Designing a minibinder against endoribonuclease YbeY

The target is YbeY from an Actinomycetes bacterium, a member of an enzyme family involved in ribosomal RNA maturation. Its site combines a helix, neighbouring strands and exposed loops, with nonpolar patches lying among acidic side chains. The binder is an 88-residue miniprotein. All structures and outcomes here are computed, and none comes from an assay.

Target sequence: MTIEVNNSSGQLVPSQEVTSLLTFAMSALKLNPECDLNVGFIDDDYMTELHIKWMDEPGSTDVLSFPMDMPEKPGEVVTLGDIMISPTFAAVQAKTAGHSSDHEIFILATHGLLHIIGYDHADPEEERIMFALQEKIVEEWKQAQ

Starting binder sequence: MRVVRSREEALAYLLDRAERQIRFLERRLARRPGARDRFYRRMLAFYREQRERYRRGEITEEDLRDPGMDVLILDEDGRRRFRSPYDR

Modelled complex:
Amino acid sequence: MTIEVNNSSGQLVPSQEVTSLLTFAMSALKLNPECDLNVGFIDDDYMTELHIKWMDEPGSTDVLSFPMDMPEKPGEVVTLGDIMISPTFAAVQAKTAGHSSDHEIFILATHGLLHIIGYDHADPEEERIMFALQEKIVEEWKQAQ
Amino acid sequence: MRVVRSREEALAYLLDRAERQIRFLERRLARRPGARDRFYRRMLAFYREQRERYRRGEITEEDLRDPGMDVLILDEDGRRRFRSPYDR
Repeated sequence: MTIEVNNSSGQLVPSQEVTSLLTFAMSALKLNPECDLNVGFIDDDYMTELHIKWMDEPGSTDVLSFPMDMPEKPGEVVTLGDIMISPTFAAVQAKTAGHSSDHEIFILATHGLLHIIGYDHADPEEERIMFALQEKIVEEWKQAQ
Repeated sequence: MRVVRSREEALAYLLDRAERQIRFLERRLARRPGARDRFYRRMLAFYREQRERYRRGEITEEDLRDPGMDVLILDEDGRRRFRSPYDR
């Protein structure tokens, strides 16, 4: 398994915990543990560039995920994609939400993985399913720590 | 990290990646309408454009700076031609 976590954000980030969480999440989602996943912690200037380029929206955001491939056969090893997170933006959201910056980052990383593998929230039912699943994964991972 | 030894190997790698991305996005968009479809259509248009650039032999340093991919391009002598985006 290769979960690569890179940090060019200039902020302290919970890289080891994010690696552990995403390893747990991939197992819970029945993905081959040898699939590759990349996580980039980036500053708000670069996130703003990506947000404009890919969403045609001004300003920064908390997470963007870029799916690359999905297994076509059971057990196939692929590169699932990239998850880009702004820890500065996440810290602001966490303060507003009343929880820690690390917790926000855990939610965003899991959210990004779910999008990569095809979860979406096009309607209220899909939204409820996806958000319930990401909360469950993070809570179960924390309990298994 | 992906290590390539020449411009030709970098082009082949980038072209293969672009084609895999195009195939993936076409399949994703062919399913049911989703909240991220506008984003996927922009990605698809982007990778289709990059595929044509790569077919013409066009790459720039920016093409090799994708944040989630460490690409190291070596010249024919095995020397580094660019840095990882994480070397900034």

At the start, the binder's first helix lies along target P67 to M70, while its second covers target W54 and M55 and reaches H115 and D120. Each candidate carries replacements in the binder and is compared with the incumbent, the best design so far.

The first candidate, Q21N with Y86F, is predicted to be neutral. The shorter amide in the first helix still rests on target M68. In the tail, phenylalanine keeps the tyrosine's contact with target N6 and adds G40 and M84. The extra packing brings no evident net benefit, and the starting design stays.

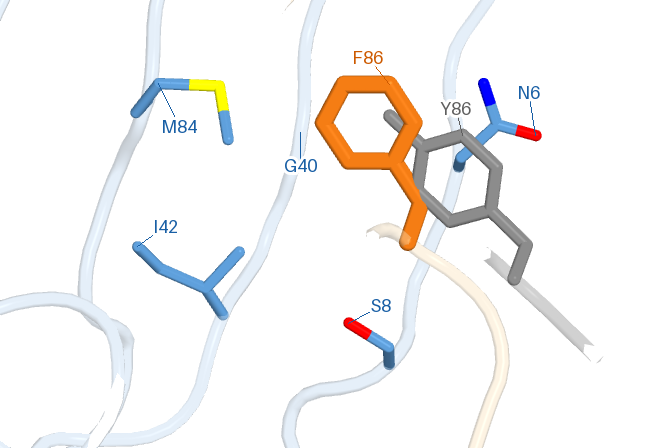
Y86F beside target N6, G40 and M84, with the old side chain gray, the new one orange and target residues blue. Here and below, any dashes link polar atoms that lie close in one sampled model; the text goes by what most predictions agree on, which may be fewer bonds.

R42Y with G68L is predicted to weaken binding. Binder R42, in the second helix, hydrogen bonds to the backbone of target K53 and W54, and binder G68, in a loop, grazes target D82. The candidate cannot be placed reliably on the target, so its contacts offer no explanation.

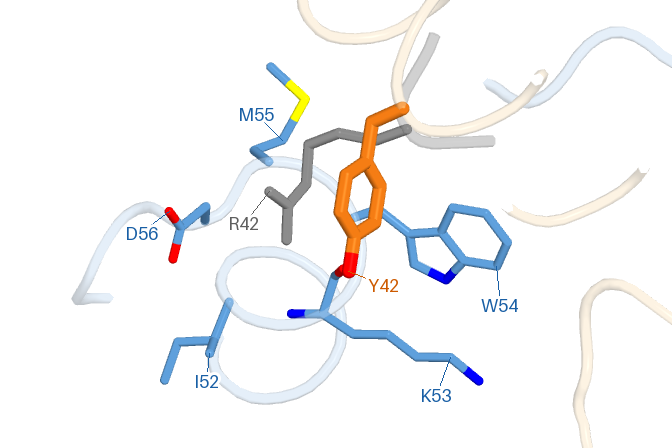
R42Y with target K53, W54, M55 and D56.

R38W with Y86H is predicted to be tolerated, without displacing the incumbent. In the second helix, tryptophan packs against target M55, giving up the arginine's hydrogen bond to that residue's backbone and its salt bridge to target D56. Histidine loses the tail's contact with target N6. New contacts elsewhere, including binder R42 against target W54, may offset these losses.

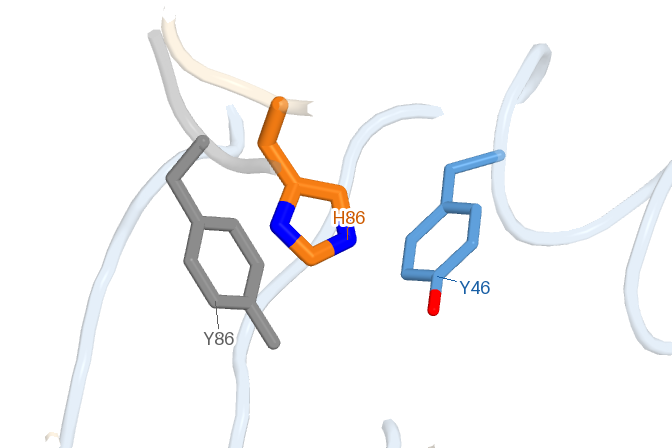
Y86H near target Y46, with the old binder overlaid on the new pose.

Q21R with F24Y is predicted to strengthen binding greatly. Where glutamine only rested on target M68, arginine also hydrogen bonds to the backbone of target F66 and P67 and forms a salt bridge with D82. Tyrosine preserves the ring's packing along target P67 to M70, and its hydroxyl reaches the backbone of I116. Both replacements add polar anchors without sacrificing packing, a plausible source of the gain, though their shares cannot be separated. This becomes the incumbent.

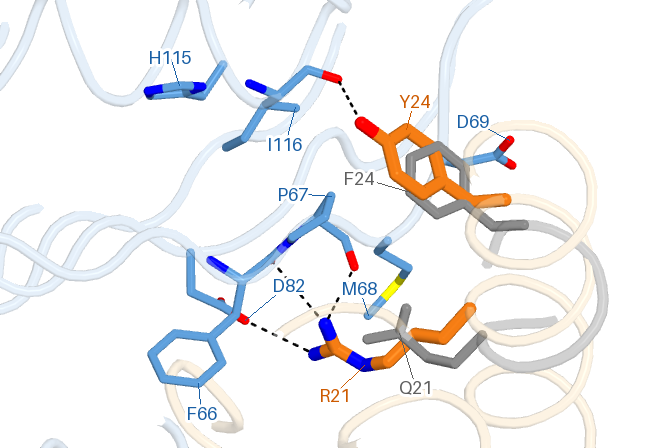
F24Y and Q21R with target F66, P67, M68, D82 and I116.

The predicted effect of R28S with R65Y is neutral, and neither is kept. Serine, in the first helix, loses the arginine's hydrogen bonds to the backbone of target H115 and Y119 and its packing on G118. Tyrosine, in the third helix, exchanges a salt bridge with target E49 for a glancing contact with Y46. Neither arginine appears essential in this setting.

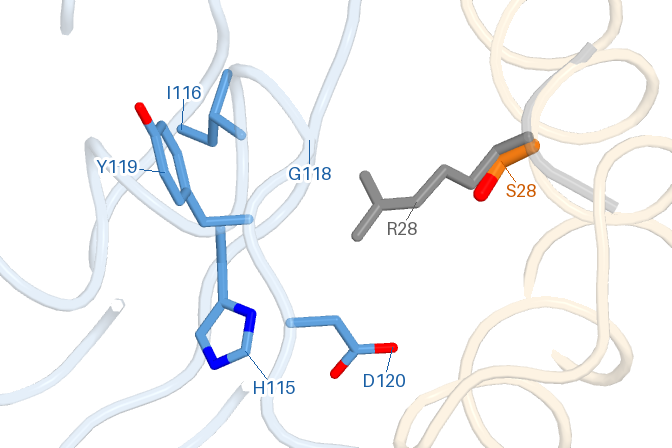
R28S with target H115, G118 and Y119.

Predicted affinity falls with Y24F and R36D. Phenylalanine loses the hydrogen bond to target I116 and the packing on D69. Binder R36, at the start of the second helix, bonds to the backbone of target S65 and lies against H115. Aspartate hydrogen bonds to H115 instead, but brings a negative charge close to target D120. The missing hydroxyl and the repulsion could each contribute, and the incumbent stands.

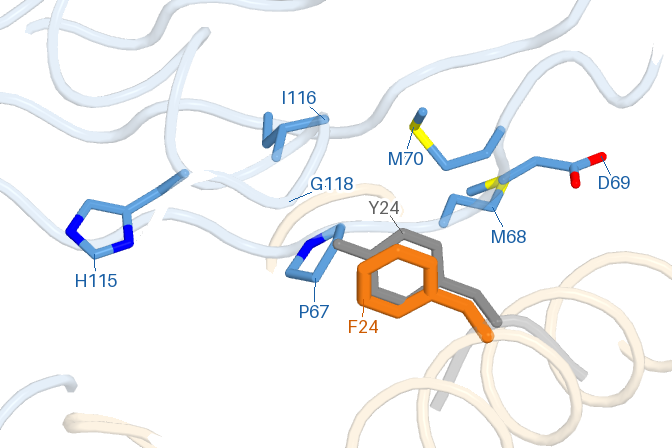
Y24F with target P67, M68, D69 and I116.

R65Y with Y86K is predicted to be tolerated but offers no advance. Tyrosine again drops the salt bridge to target E49 and only brushes Y46, while lysine leaves target N6 and finds no lasting partner. With phenylalanine, histidine and lysine all accepted in their respective candidates, binder position 86 seems to contribute little.

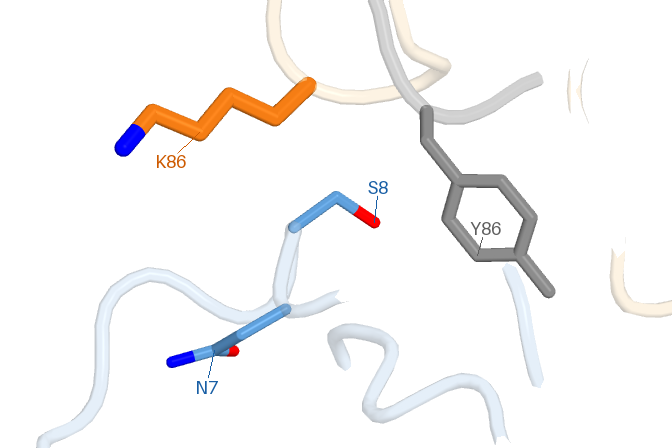
Y86K near target N7 and S8, with the old binder overlaid on the new pose.

R28L with G34S is predicted to be advantageous. Leucine gives up the arginine's contacts around target H115 to Y119 and packs on target P67, whose nonpolar ring suits it. In the loop before the second helix, glycine only skims target D120 and A122, whereas serine hydrogen bonds to D120. Binder R36 also gains a hydrogen bond to the side chain of target S65. Any of these could help, and both replacements pass into the new incumbent.

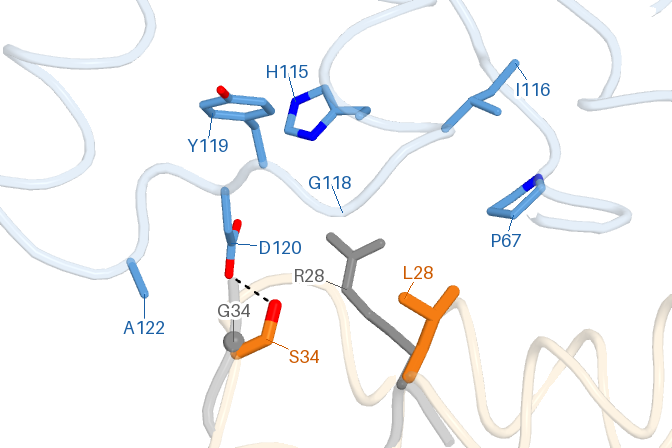
R28L and G34S with target P67, H115, G118 and D120.

R36G with E62Q is predicted to be severely damaging. Glycine removes the hydrogen bonds to target S65 and the packing on H115, leaving a faint contact with D120. Binder R21 also loses its bond to the backbone of target P67, and binder R42 comes off target W54. Since binder E62, in the third helix, only grazes target K53 and glutamine makes no stable contact, the loss of the arginine is the likelier cause. Glycine may also loosen the helix.

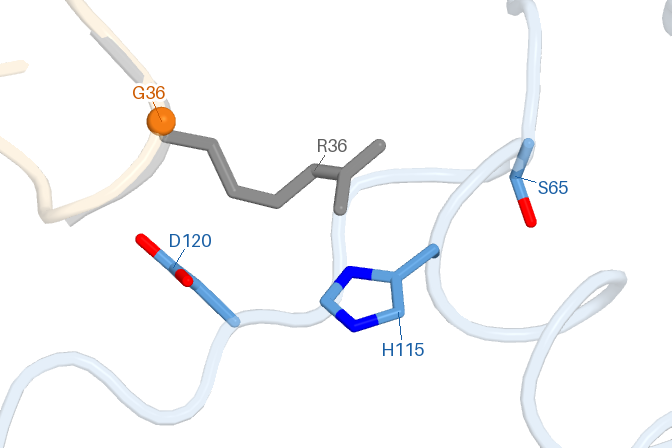
R36G with target S65, H115 and D120.

With R21L and L28N, predicted affinity falls sharply. Leucine at 21 packs on target P67 and M68 but cannot supply the backbone hydrogen bonds or the salt bridge to D82. Asparagine at 28 leaves target P67 and hardly reaches G118. New salt bridges to target E57, E72 and E76 do not make up the difference, suggesting that peripheral charge pairs are a poor substitute for these central contacts.

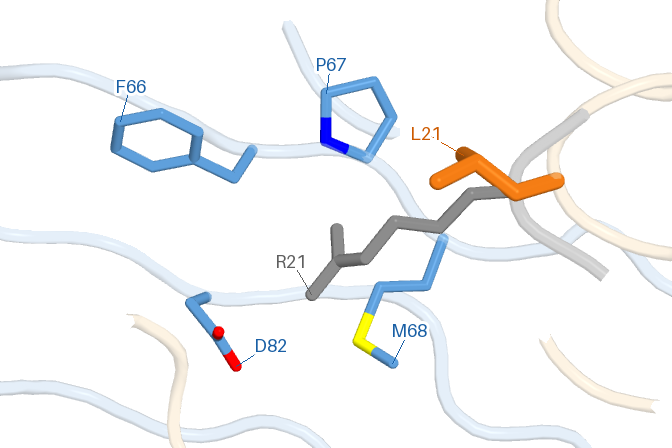
R21L with target F66, P67, M68 and D82.

R38K with G68S is predicted to be deleterious. Lysine retains the positive charge but not the salt bridge to target D56. Serine remains at the margin of target D82 and loses the glycine's slight contacts with N38 and M84. Because tryptophan was tolerated at binder position 38 earlier, the salt bridge alone is a doubtful explanation, and the loop may need glycine's flexibility.

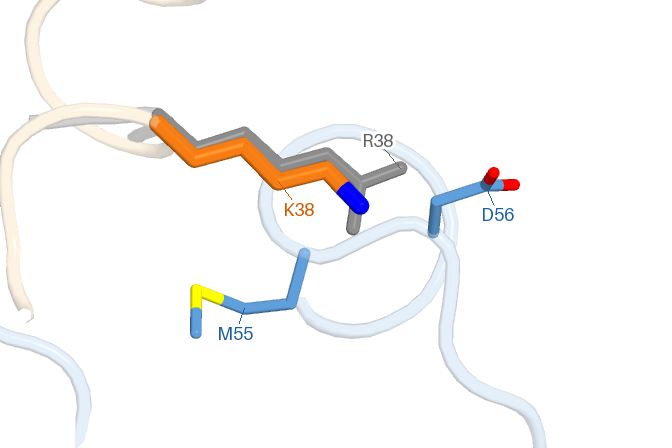
R38K with target M55 and D56.

L28G with G68D is predicted to weaken binding substantially. Glycine at 28 removes the packing on target P67 and may destabilize the first helix. Aspartate at 68 sits at the edge of target D82, an unpromising neighbour for another acid. Binder R36 also loses its bond to the side chain of target S65. Every candidate that replaces binder G68 has fared worse, although always with a second replacement present.

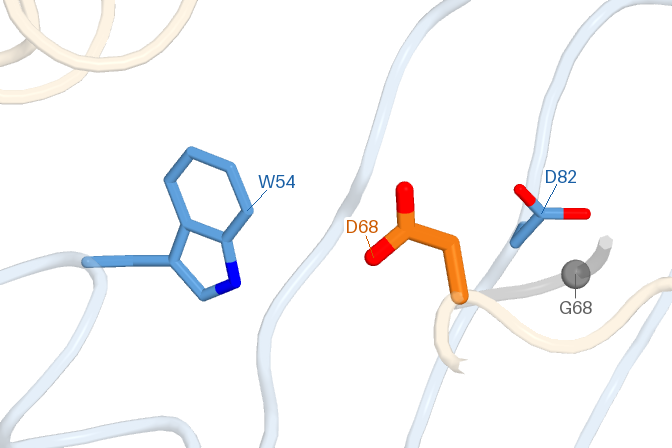
G68D near target W54 and D82, with the old binder overlaid on the new pose.

For R42Y with D66K, the prediction is weaker binding. Tyrosine still packs on target W54 but loses the arginine's hydrogen bond to the K53 backbone. In the binder loop after the third helix, D66 forms a salt bridge with target K53, and lysine makes no lasting contact in its place. The pair thus removes polar links to both the backbone and the side chain of target K53, which may explain the decline.

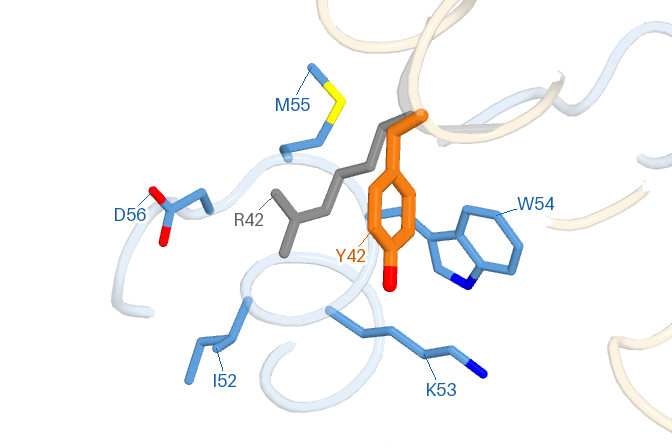
R42Y with target K53 and W54.

V4L with F46L is predicted to be beneficial. Binder position 4, in the first strand, has no persistent target contact before or after. In the second helix, leucine packs on target K53 and W54 just as phenylalanine did, so the direct contacts do not explain the gain. Small shifts may matter: binder R42 now lies against target M55 and D56, and binder R31 bonds to the backbone of target G118, although binder R36 loses its bonds to target S65. This becomes the incumbent.

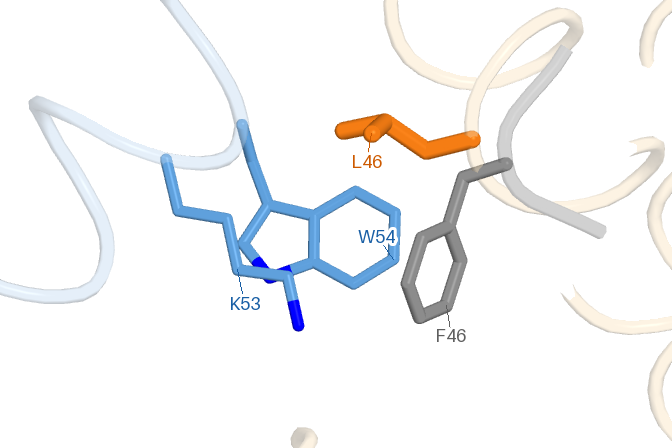
F46L with target K53 and W54.

Q50D with R65V is predicted to be damaging. Aspartate, in the second helix, loses the glutamine's light contact with target K53 and W54. Valine loses the salt bridge to target E49 and the hydrogen bond from the binder's backbone to target Y46. The adjoining loop suffers too: binder D66 leaves target K53 and W54 and approaches the like-charged D82, and binder P67 leaves target L50. As R65Y was tolerated without the salt bridge, this wider disturbance seems the better explanation.

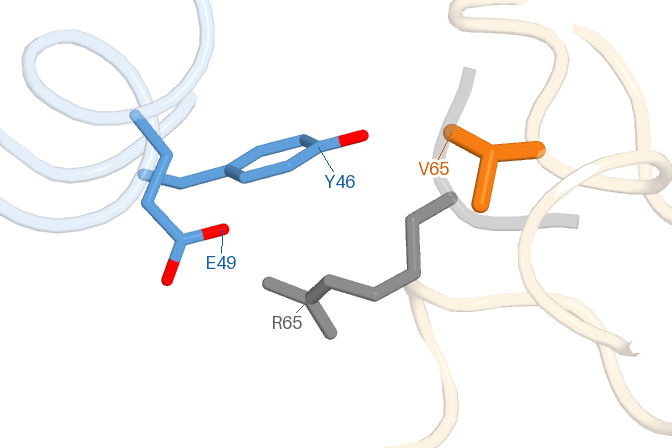
R65V with target Y46 and E49.

R21K with Q50M lowers predicted affinity. Lysine keeps the packing on target M68 but makes neither the backbone bonds to F66 and P67 nor the salt bridge to D82. Methionine only brushes target W54, much as glutamine did. Position 21 is therefore the likelier source, and charge alone seems insufficient there: arginine's broad guanidinium group can engage several acceptors at once.

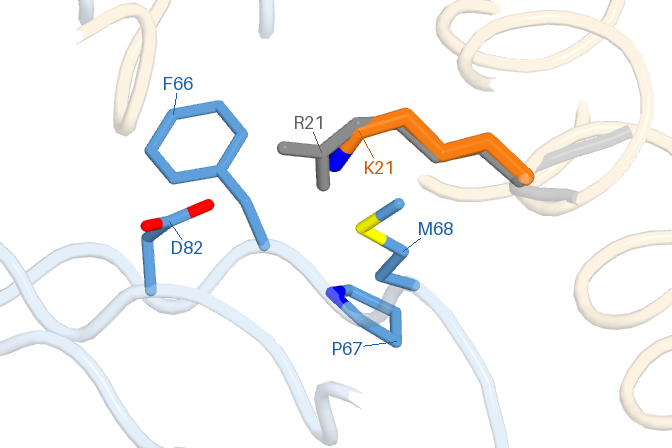
R21K with target F66, P67, M68 and D82.

The best design overall is the incumbent carrying V4L, Q21R, F24Y, R28L, G34S and F46L. It is predicted to bind far more strongly than the starting design, and its interface is modelled with confidence.

Final binder sequence: MRVLRSREEALAYLLDRAERRIRYLERLLARRPSARDRFYRRMLALYREQRERYRRGEITEEDLRDPGMDVLILDEDGRRRFRSPYDR

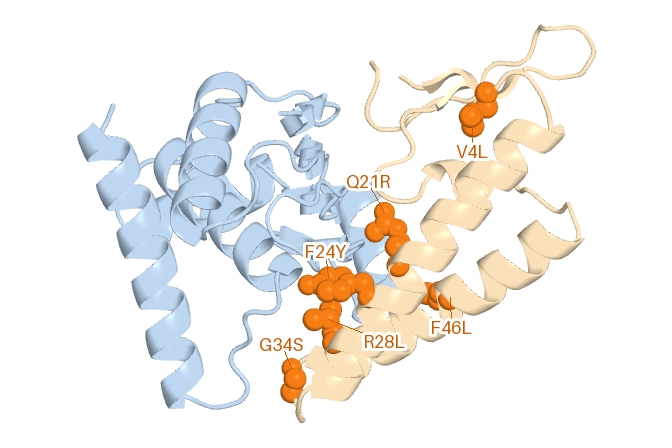
The final complex, with the target pale blue, the binder pale orange and side chains that differ from the start as orange spheres.

The predictions favor a first helix that combines packing on the target's P67 to M70 stretch with well-placed polar anchors. That means arginine at binder position 21 for the target's F66 and P67 backbone and D82, tyrosine at 24 for the I116 backbone, and leucine at 28 against P67. Near target H115 and D120, they favor a small hydrogen bond donor at binder position 34 and arginine at 36. Around target K53 to M55, they favor arginine at binder position 42, nonpolar side chains at 43 and 46, and aspartate at 66. Binder position 86 appears permissive, and 65 accepts tyrosine.

The predictions argue against substituting lysine or leucine for binder R21, stripping the side chain from 28 or 36, replacing binder G68, and placing acids beside target D82 or D120. Because all replacements were made in pairs, each single-position preference remains an inference.